Designing an antibody Fv against a Lactococcus DUF3892 domain-containing protein

The target is a DUF3892 domain-containing protein from Lactococcus: MEYQITHIRVSDNYVSSTDKITDVKLSSDLEYSVADIIRFINNDSRFFYTCAYSQADKVYLEAVCSANGILCLHTEANPISNDNLLSLPRF

The starting Fv, numbered sequentially along each chain: VH: QVQLKQSGPGLVQPSQSLSITCTVSGFSLTSNNIHWVRQSPGKGLEWLGVIYSNGNTLYNTPFTSRLSINKDNSKSQVFFKMNSLQSNDTAIYYCARMRLSRANASAYWGQGTLVTVSA VL: DILLTQSPVILSVSPGERVSFSCRASQSIQDYVHWYQQRTNGSPRLLIKYASTLADGIPSRFSGSGSGTDFTLSINSVESEDIADYYCQQVFEPLLTFGAGTKLELK

Here is the predicted structure of the unmutated complex.
Amino acid sequence: MEYQITHIRVSDNYVSSTDKITDVKLSSDLEYSVADIIRFINNDSRFFYTCAYSQADKVYLEAVCSANGILCLHTEANPISNDNLLSLPRF
Amino acid sequence: QVQLKQSGPGLVQPSQSLSITCTVSGFSLTSNNIHWVRQSPGKGLEWLGVIYSNGNTLYNTPFTSRLSINKDNSKSQVFFKMNSLQSNDTAIYYCARMRLSRANASAYWGQGTLVTVSA
Amino acid sequence: DILLTQSPVILSVSPGERVSFSCRASQSIQDYVHWYQQRTNGSPRLLIKYASTLADGIPSRFSGSGSGTDFTLSINSVESEDIADYYCQQVFEPLLTFGAGTKLELK
Repeated sequence: MEYQITHIRVSDNYVSSTDKITDVKLSSDLEYSVADIIRFINNDSRFFYTCAYSQADKVYLEAVCSANGILCLHTEANPISNDNLLSLPRF
Repeated sequence: QVQLKQSGPGLVQPSQSLSITCTVSGFSLTSNNIHWVRQSPGKGLEWLGVIYSNGNTLYNTPFTSRLSINKDNSKSQVFFKMNSLQSNDTAIYYCARMRLSRANASAYWGQGTLVTVSA
Repeated sequence: DILLTQSPVILSVSPGERVSFSCRASQSIQDYVHWYQQRTNGSPRLLIKYASTLADGIPSRFSGSGSGTDFTLSINSVESEDIADYYCQQVFEPLLTFGAGTKLELK
């Protein structure tokens, strides 16, 4: 199953990397921790986001290991330092 | 005030299609999701699917082949269509605005449409 | 799919008694449980959100508890207007599901 992420919650107002994302909100209005999303990814669910005005341009997520050994969310095939996931609206 | 008003026929012949229109007021379909739920004596409440504010849909697995939900944001209308009805599809059908965020969780339901599929 | 099992099927109590409804999930769903009331000929009414938070306008005699797999709805002093069917709902997955319901009746 594929689910759309529409908003992110971050632990730090000055966002520099995706390991600061703590929670996401889906288009369903449901809210999940990053750990829950990673469990869903490991169970064959996929997650994507889009640009503000185009639903045709899906950008998919993956779980990656941060420098501290903590799993976090990243855009597939995207540099960690400028991940477009960080541009999503906050909640 | 938030309202959801349902229309549509109450009696359907076997193998025919069911169509229900849910007309909403007091909120916008561009910022809210509309869920569909039915109720039958044998199964209680059964979630059928949702149309999201952006127009994407999710259908419960048994209904993916015969359920279609569409909307017209400018008319504040959501259209529910289910094909190939059988007698076990006899139920009360509801549309509902459900918000599922922790801060704003709430639910508003239509009045229901009793659908009887003749044997 | 997440299966919700409600028990018992029917509860019979006298007015003023405390009553509890059980809902068990087939896997951990944390606190992602809503509870609904449905009176005869009425639409469903949200009672409890996220296991324990009362929905707007719900009397304080209703309460909810639990997390993980076991959840409870309670009415601390049943009134005649509480005669209804009660459903739990999981909101852990975007594909939502309801339990089969518990009927409350008065003796």

All structures and binding outcomes here are computed predictions, not measurements.

Heavy N33R with heavy Y52R is expected to lower affinity for the target sharply. In the starting design, heavy N33 hydrogen-bonds to the backbone of target S27, and heavy Y52 rests against target S27 and S28. The variant has no reliable docked position. Two long, charged side chains may be too much for this small loop, and neither is kept.

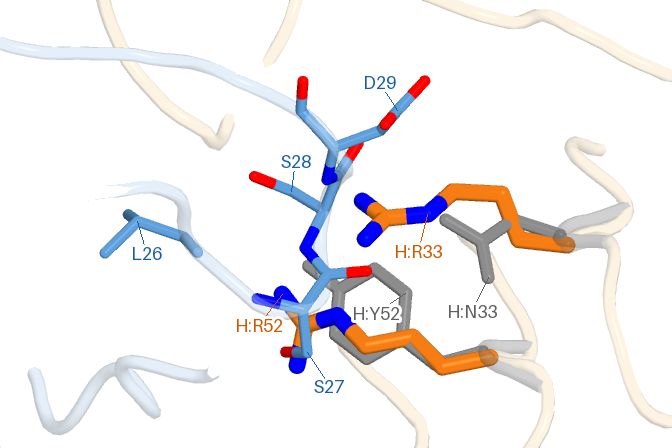
Heavy N33R and Y52R laid onto the earlier design's pose near target S27 and S28, with old side chains gray, new ones orange and target residues blue. Dashes in these pictures mark polar contacts in a single prediction; the text goes by what most predictions agree on, which may be fewer bonds.

The next variant carries heavy N54Q and light F92S, and it is predicted to be a far weaker binder than the starting design. Heavy N54 hydrogen-bonds to target Q4, while light F92 lies against target F40 and bonds through its backbone to target Y32. Glutamine lengthens the amide's reach and serine removes an aromatic ring. Either could explain why the variant finds no convincing placement.

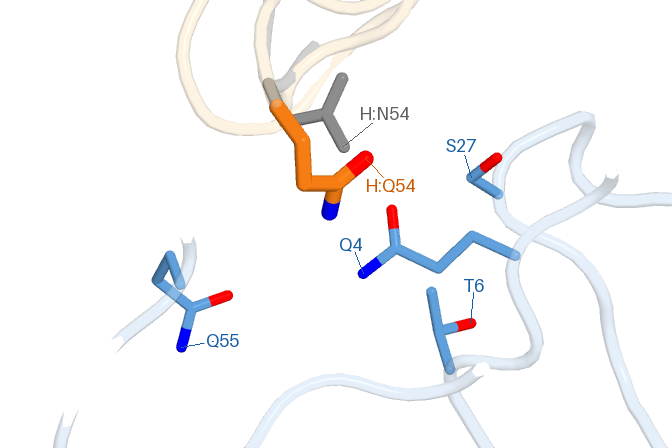
Heavy N54Q beside target Q4, T6, S27 and Q55.

Let's talk about heavy Y52L with light Y50R. The pair badly hurts predicted binding. Leucine replaces the ring against target S27 and S28, and arginine puts a charge where light Y50 grazes the hydrophobic target L30. The modelled complex is too uncertain to show which matters more, so the starting design stays.

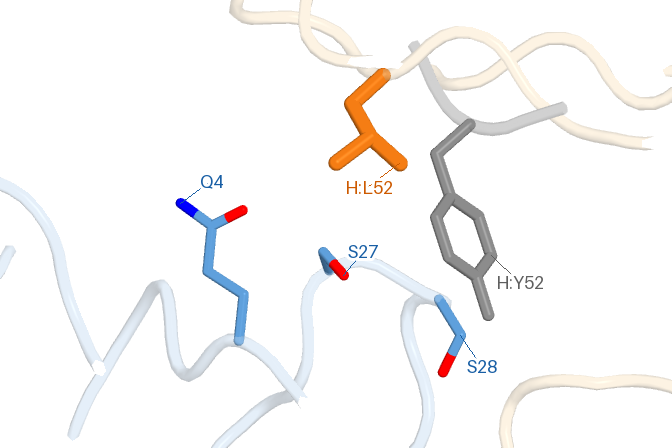
Heavy Y52L beside target Q4, S27 and S28.

Light Y50K with light V91I is expected to reduce affinity greatly. Both original residues sit at the fringe of the contact, brushing target L30, with light V91 also near target Y32. Such faint contacts hardly explain the loss of a dependable pose. These side chains may instead help to shape the antibody's own binding surface.

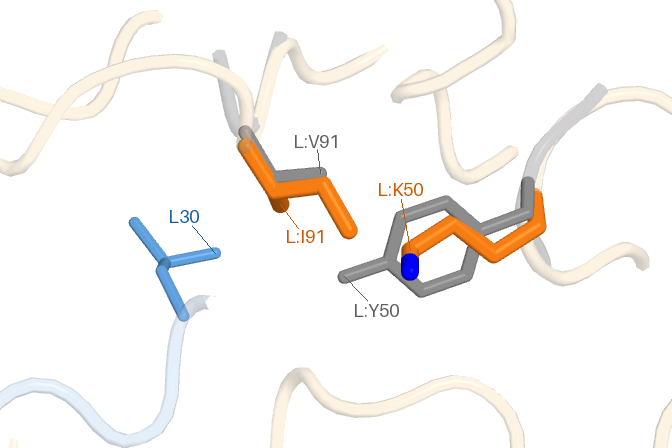
Light V91I and Y50K laid onto the earlier design's pose near target L30.

Built from the same starting design, the variant with heavy S101H and light P94Y is a much weaker binder in the prediction. Heavy S101 makes backbone hydrogen bonding with target D29, and light P94 nestles against target Y3 and L30. Both replacements put large rings where compact residues approach target strands, so crowding is a plausible reason that no clear binding mode emerges.

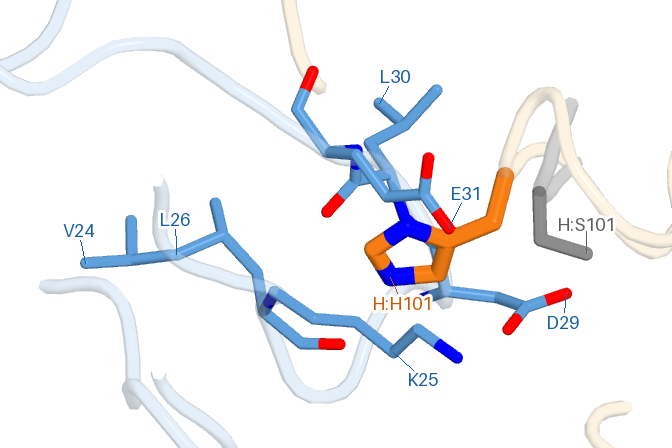
Heavy S101H laid onto the earlier design's pose near target D29, L30 and E31.

Now consider heavy R99A with light F92Y. Together they leave predicted binding about the same. Light Y92 keeps the contact with target F40 and the backbone bond to target Y32, and adds hydrogen bonds to target D36 and R39 on the helix. Heavy A99 gives up a faint contact with target D29, and nearby heavy L100 and S101 lose part of their hold on that residue. Gains and losses may cancel, and the pair is not carried forward.

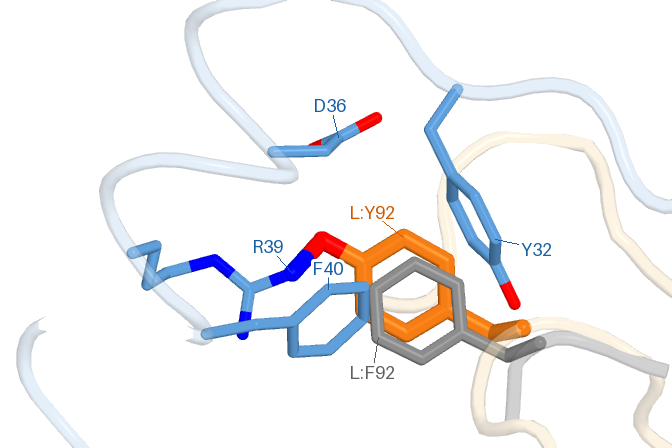
Light F92Y beside target Y32, D36, R39 and F40.

Heavy Y52V with heavy N54S is expected to leave affinity roughly intact. Valine still touches target S27 but no longer S28. Serine loses the hydrogen bond to target Q4, but heavy N56 picks one up, and heavy L58 gains contact with target Y3. This heavy loop seems able to redistribute its contacts, although that is not enough to displace the starting design.

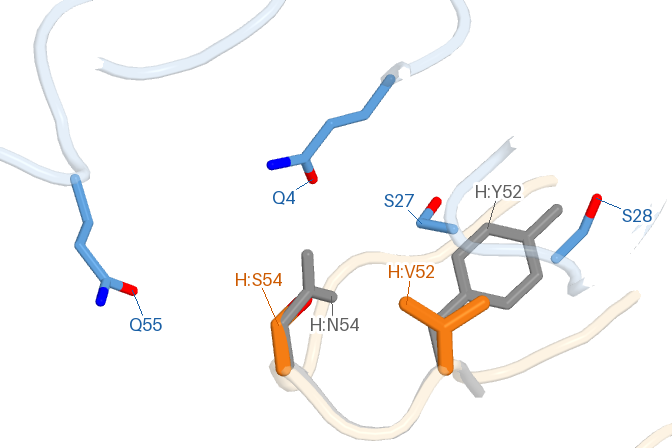
Heavy Y52V and N54S beside target Q4, S27, S28 and Q55.

The variant with heavy A103S and light Y32R is predicted to be a stronger binder than the starting design. Light R32 keeps what the tyrosine had, a hydrogen bond to the backbone of target E31 and contact with target Y32, and adds a salt bridge to target D36. Arginine suits this spot because its long stem can lie along a ring while its charged tip reaches an acid.

Elsewhere, heavy N56 gains a bond to target Q4, heavy L58 meets target Y3, and light L95 meets target M1. Position 103 of the heavy chain has no steady target contact before or after. The salt bridge is therefore the likeliest explanation, though the replacements are not tested apart. Both are kept in what is now the best design so far.

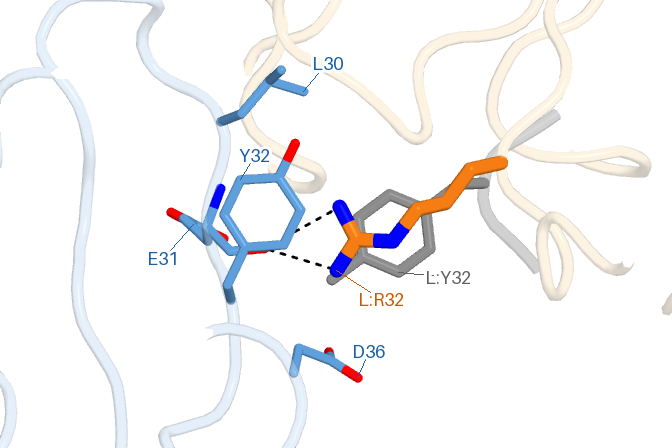
Light Y32R beside target L30, E31, Y32 and D36.

Let's look at heavy M98L with heavy N104D. They help predicted binding relative to the best design so far. Neither position touches the target consistently, before or after, so the contacts do not explain the gain. Both lie in heavy CDR3 and might steady the stretch that presents heavy L100 and S101 to target D29. Both are carried forward.

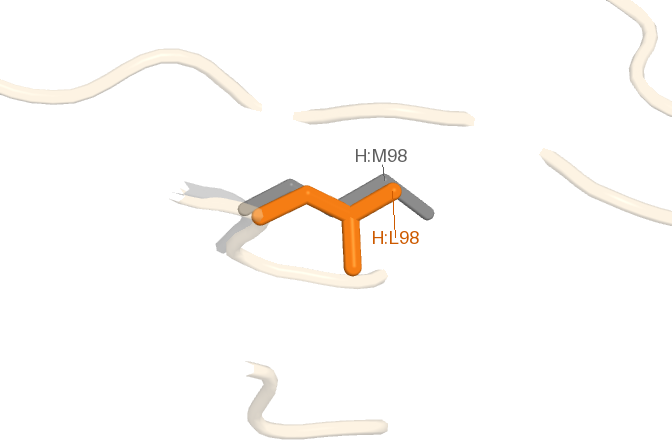
Heavy M98L, with no target residue close enough to be drawn.

Heavy N33D with heavy S101P is expected to cause a large drop in affinity. Aspartate lacks the amide NH2 with which heavy N33 can donate a hydrogen bond to the backbone of target S27. Proline has no backbone NH and restricts the loop where heavy S101 pairs with target D29. Either could account for the variant's uncertain placement, and both are dropped.

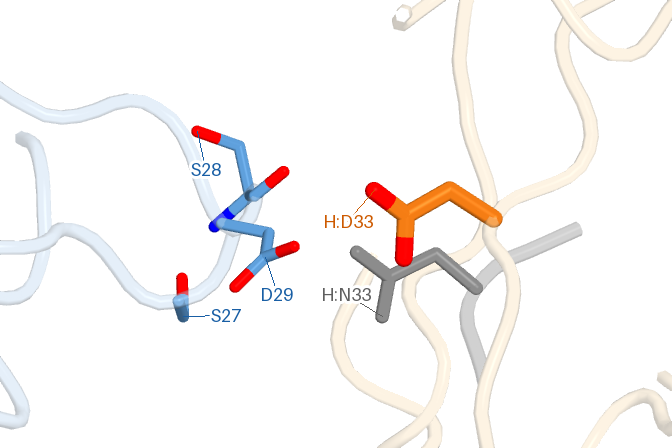
Heavy N33D beside target S27, S28 and D29.

A variant with light D31S and light P94L, built from the best design so far, is modelled as a far weaker binder. Light D31 has no lasting target contact, so suspicion falls on the loss of light P94 against target Y3 and L30. No trustworthy pose remains to confirm this. Leucine, like tyrosine earlier, may be too bulky or may let the loop lose the shape that proline gives it.

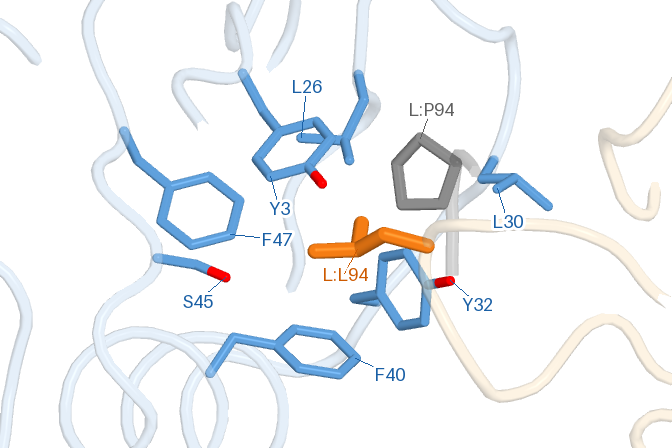
Light P94L beside target Y3, L26, L30, Y32 and F40.

Take heavy N33S with heavy L100N. The combination severely hurts predicted binding. Serine may be too short to reach the backbone of target S27. Asparagine could in principle keep the backbone bond from heavy L100 to target D29, but it is a poor substitute for leucine against target D29 and L30. The variant does not dock convincingly and is set aside.

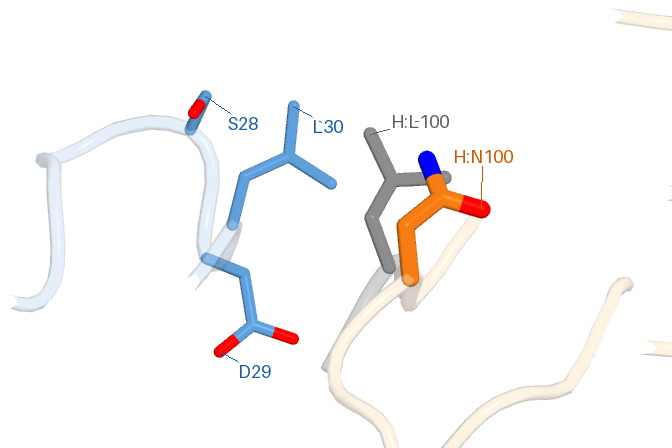
Heavy L100N beside target S28, D29 and L30.

Heavy N33P with light F92D is expected to weaken affinity drastically, and the pose is again unresolved. Proline cannot donate a hydrogen bond to target S27, and aspartate trades the ring against target F40 for a charge not far from target D36. Tyrosine is tolerated at light 92 while serine and aspartate appear only in much poorer variants, which suggests that the ring matters.

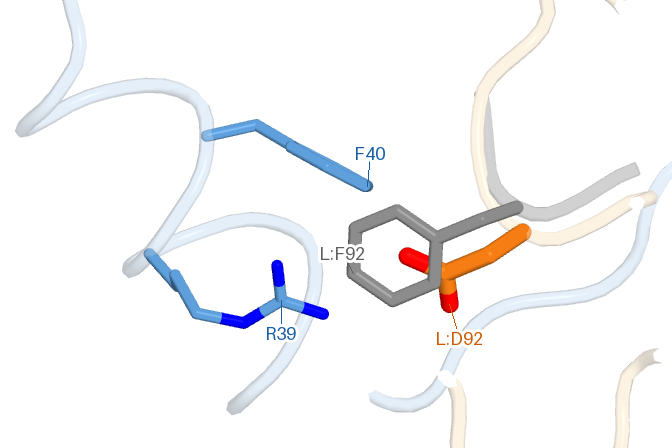
Light F92D beside target R39 and F40.

The variant with heavy Y52L and heavy Y59W is a weaker predicted binder than the best design so far. Leucine still lies against target S27 and S28, and tryptophan only skims target M1, as the tyrosine did. The changes show up elsewhere: heavy N56 loses its bond to target Q4, and light P94 shifts from target L30 to Y32.

Since heavy L52 can be accommodated here, light Y50R looks the likelier cause of the larger loss in their earlier pairing, although the backgrounds differ. Neither of this step's replacements is kept.

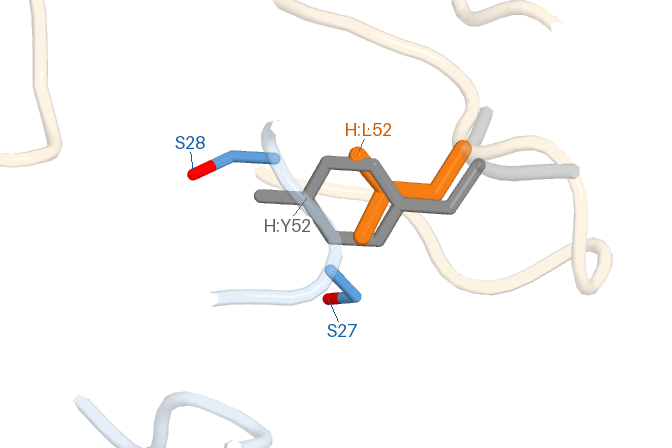
Heavy Y52L beside target S27 and S28.

Let's turn to heavy S101R with light Y50N. They do heavy damage to predicted binding, and no credible complex forms. Arginine might seem a good partner for target D29, but heavy S101 binds there through its backbone, and a long side chain may obstruct that approach. Asparagine also removes the light Y50 ring beside target L30, so the blame cannot be assigned.

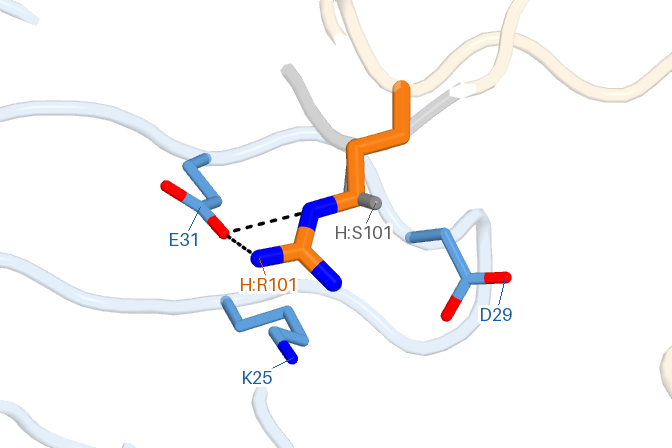
Heavy S101R beside target K25, D29 and E31.

The best design overall carries heavy M98L, A103S and N104D together with light Y32R. It is predicted to bind far better than the starting design, with moderate confidence in the modelled interface.

Its sequence is: VH: QVQLKQSGPGLVQPSQSLSITCTVSGFSLTSNNIHWVRQSPGKGLEWLGVIYSNGNTLYNTPFTSRLSINKDNSKSQVFFKMNSLQSNDTAIYYCARLRLSRSDASAYWGQGTLVTVSA VL: DILLTQSPVILSVSPGERVSFSCRASQSIQDRVHWYQQRTNGSPRLLIKYASTLADGIPSRFSGSGSGTDFTLSINSVESEDIADYYCQQVFEPLLTFGAGTKLELK

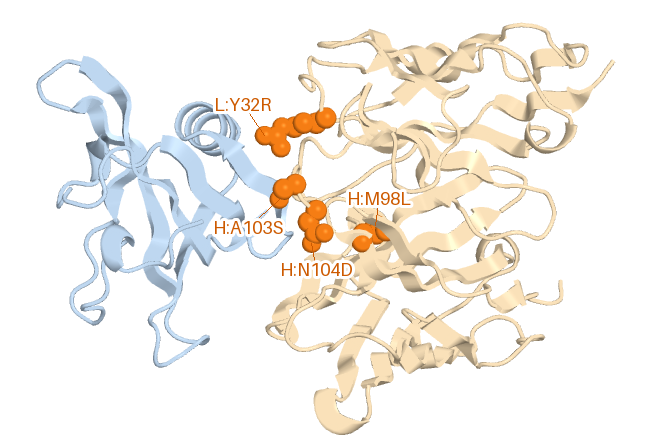
The whole final complex, with the target pale blue, the binder pale orange and the side chains that differ from the start as orange spheres.

For this target, the predictions favor a binder that follows the stretch from target S27 to Y32, largely through backbone hydrogen bonds. That means asparagine at heavy 33 for target S27, leucine at heavy 100 against target D29 and L30, and a small serine at heavy 101. On the helix side, they favor arginine at light 32 to pair with target D36, which light Q30 also binds, and an aromatic ring at light 92 against target F40.

Compact light P94 covers target Y3 and L30, with heavy L58 and light L95 adding hydrophobic contact around target M1. Heavy N54 and N56 supply amides for target Q4, though heavy 52 and 54 can shrink together at little predicted cost. The heavy CDR3 residues L98, S103 and D104 are worth retaining, even without steady target contacts.

The predictions disfavor replacing heavy N33, putting bulk or proline at heavy 101, making heavy 100 polar, enlarging light P94, and removing the ring at light 50 or 92. Every replacement comes paired with another, so these warnings are firmest where different pairings give the same result.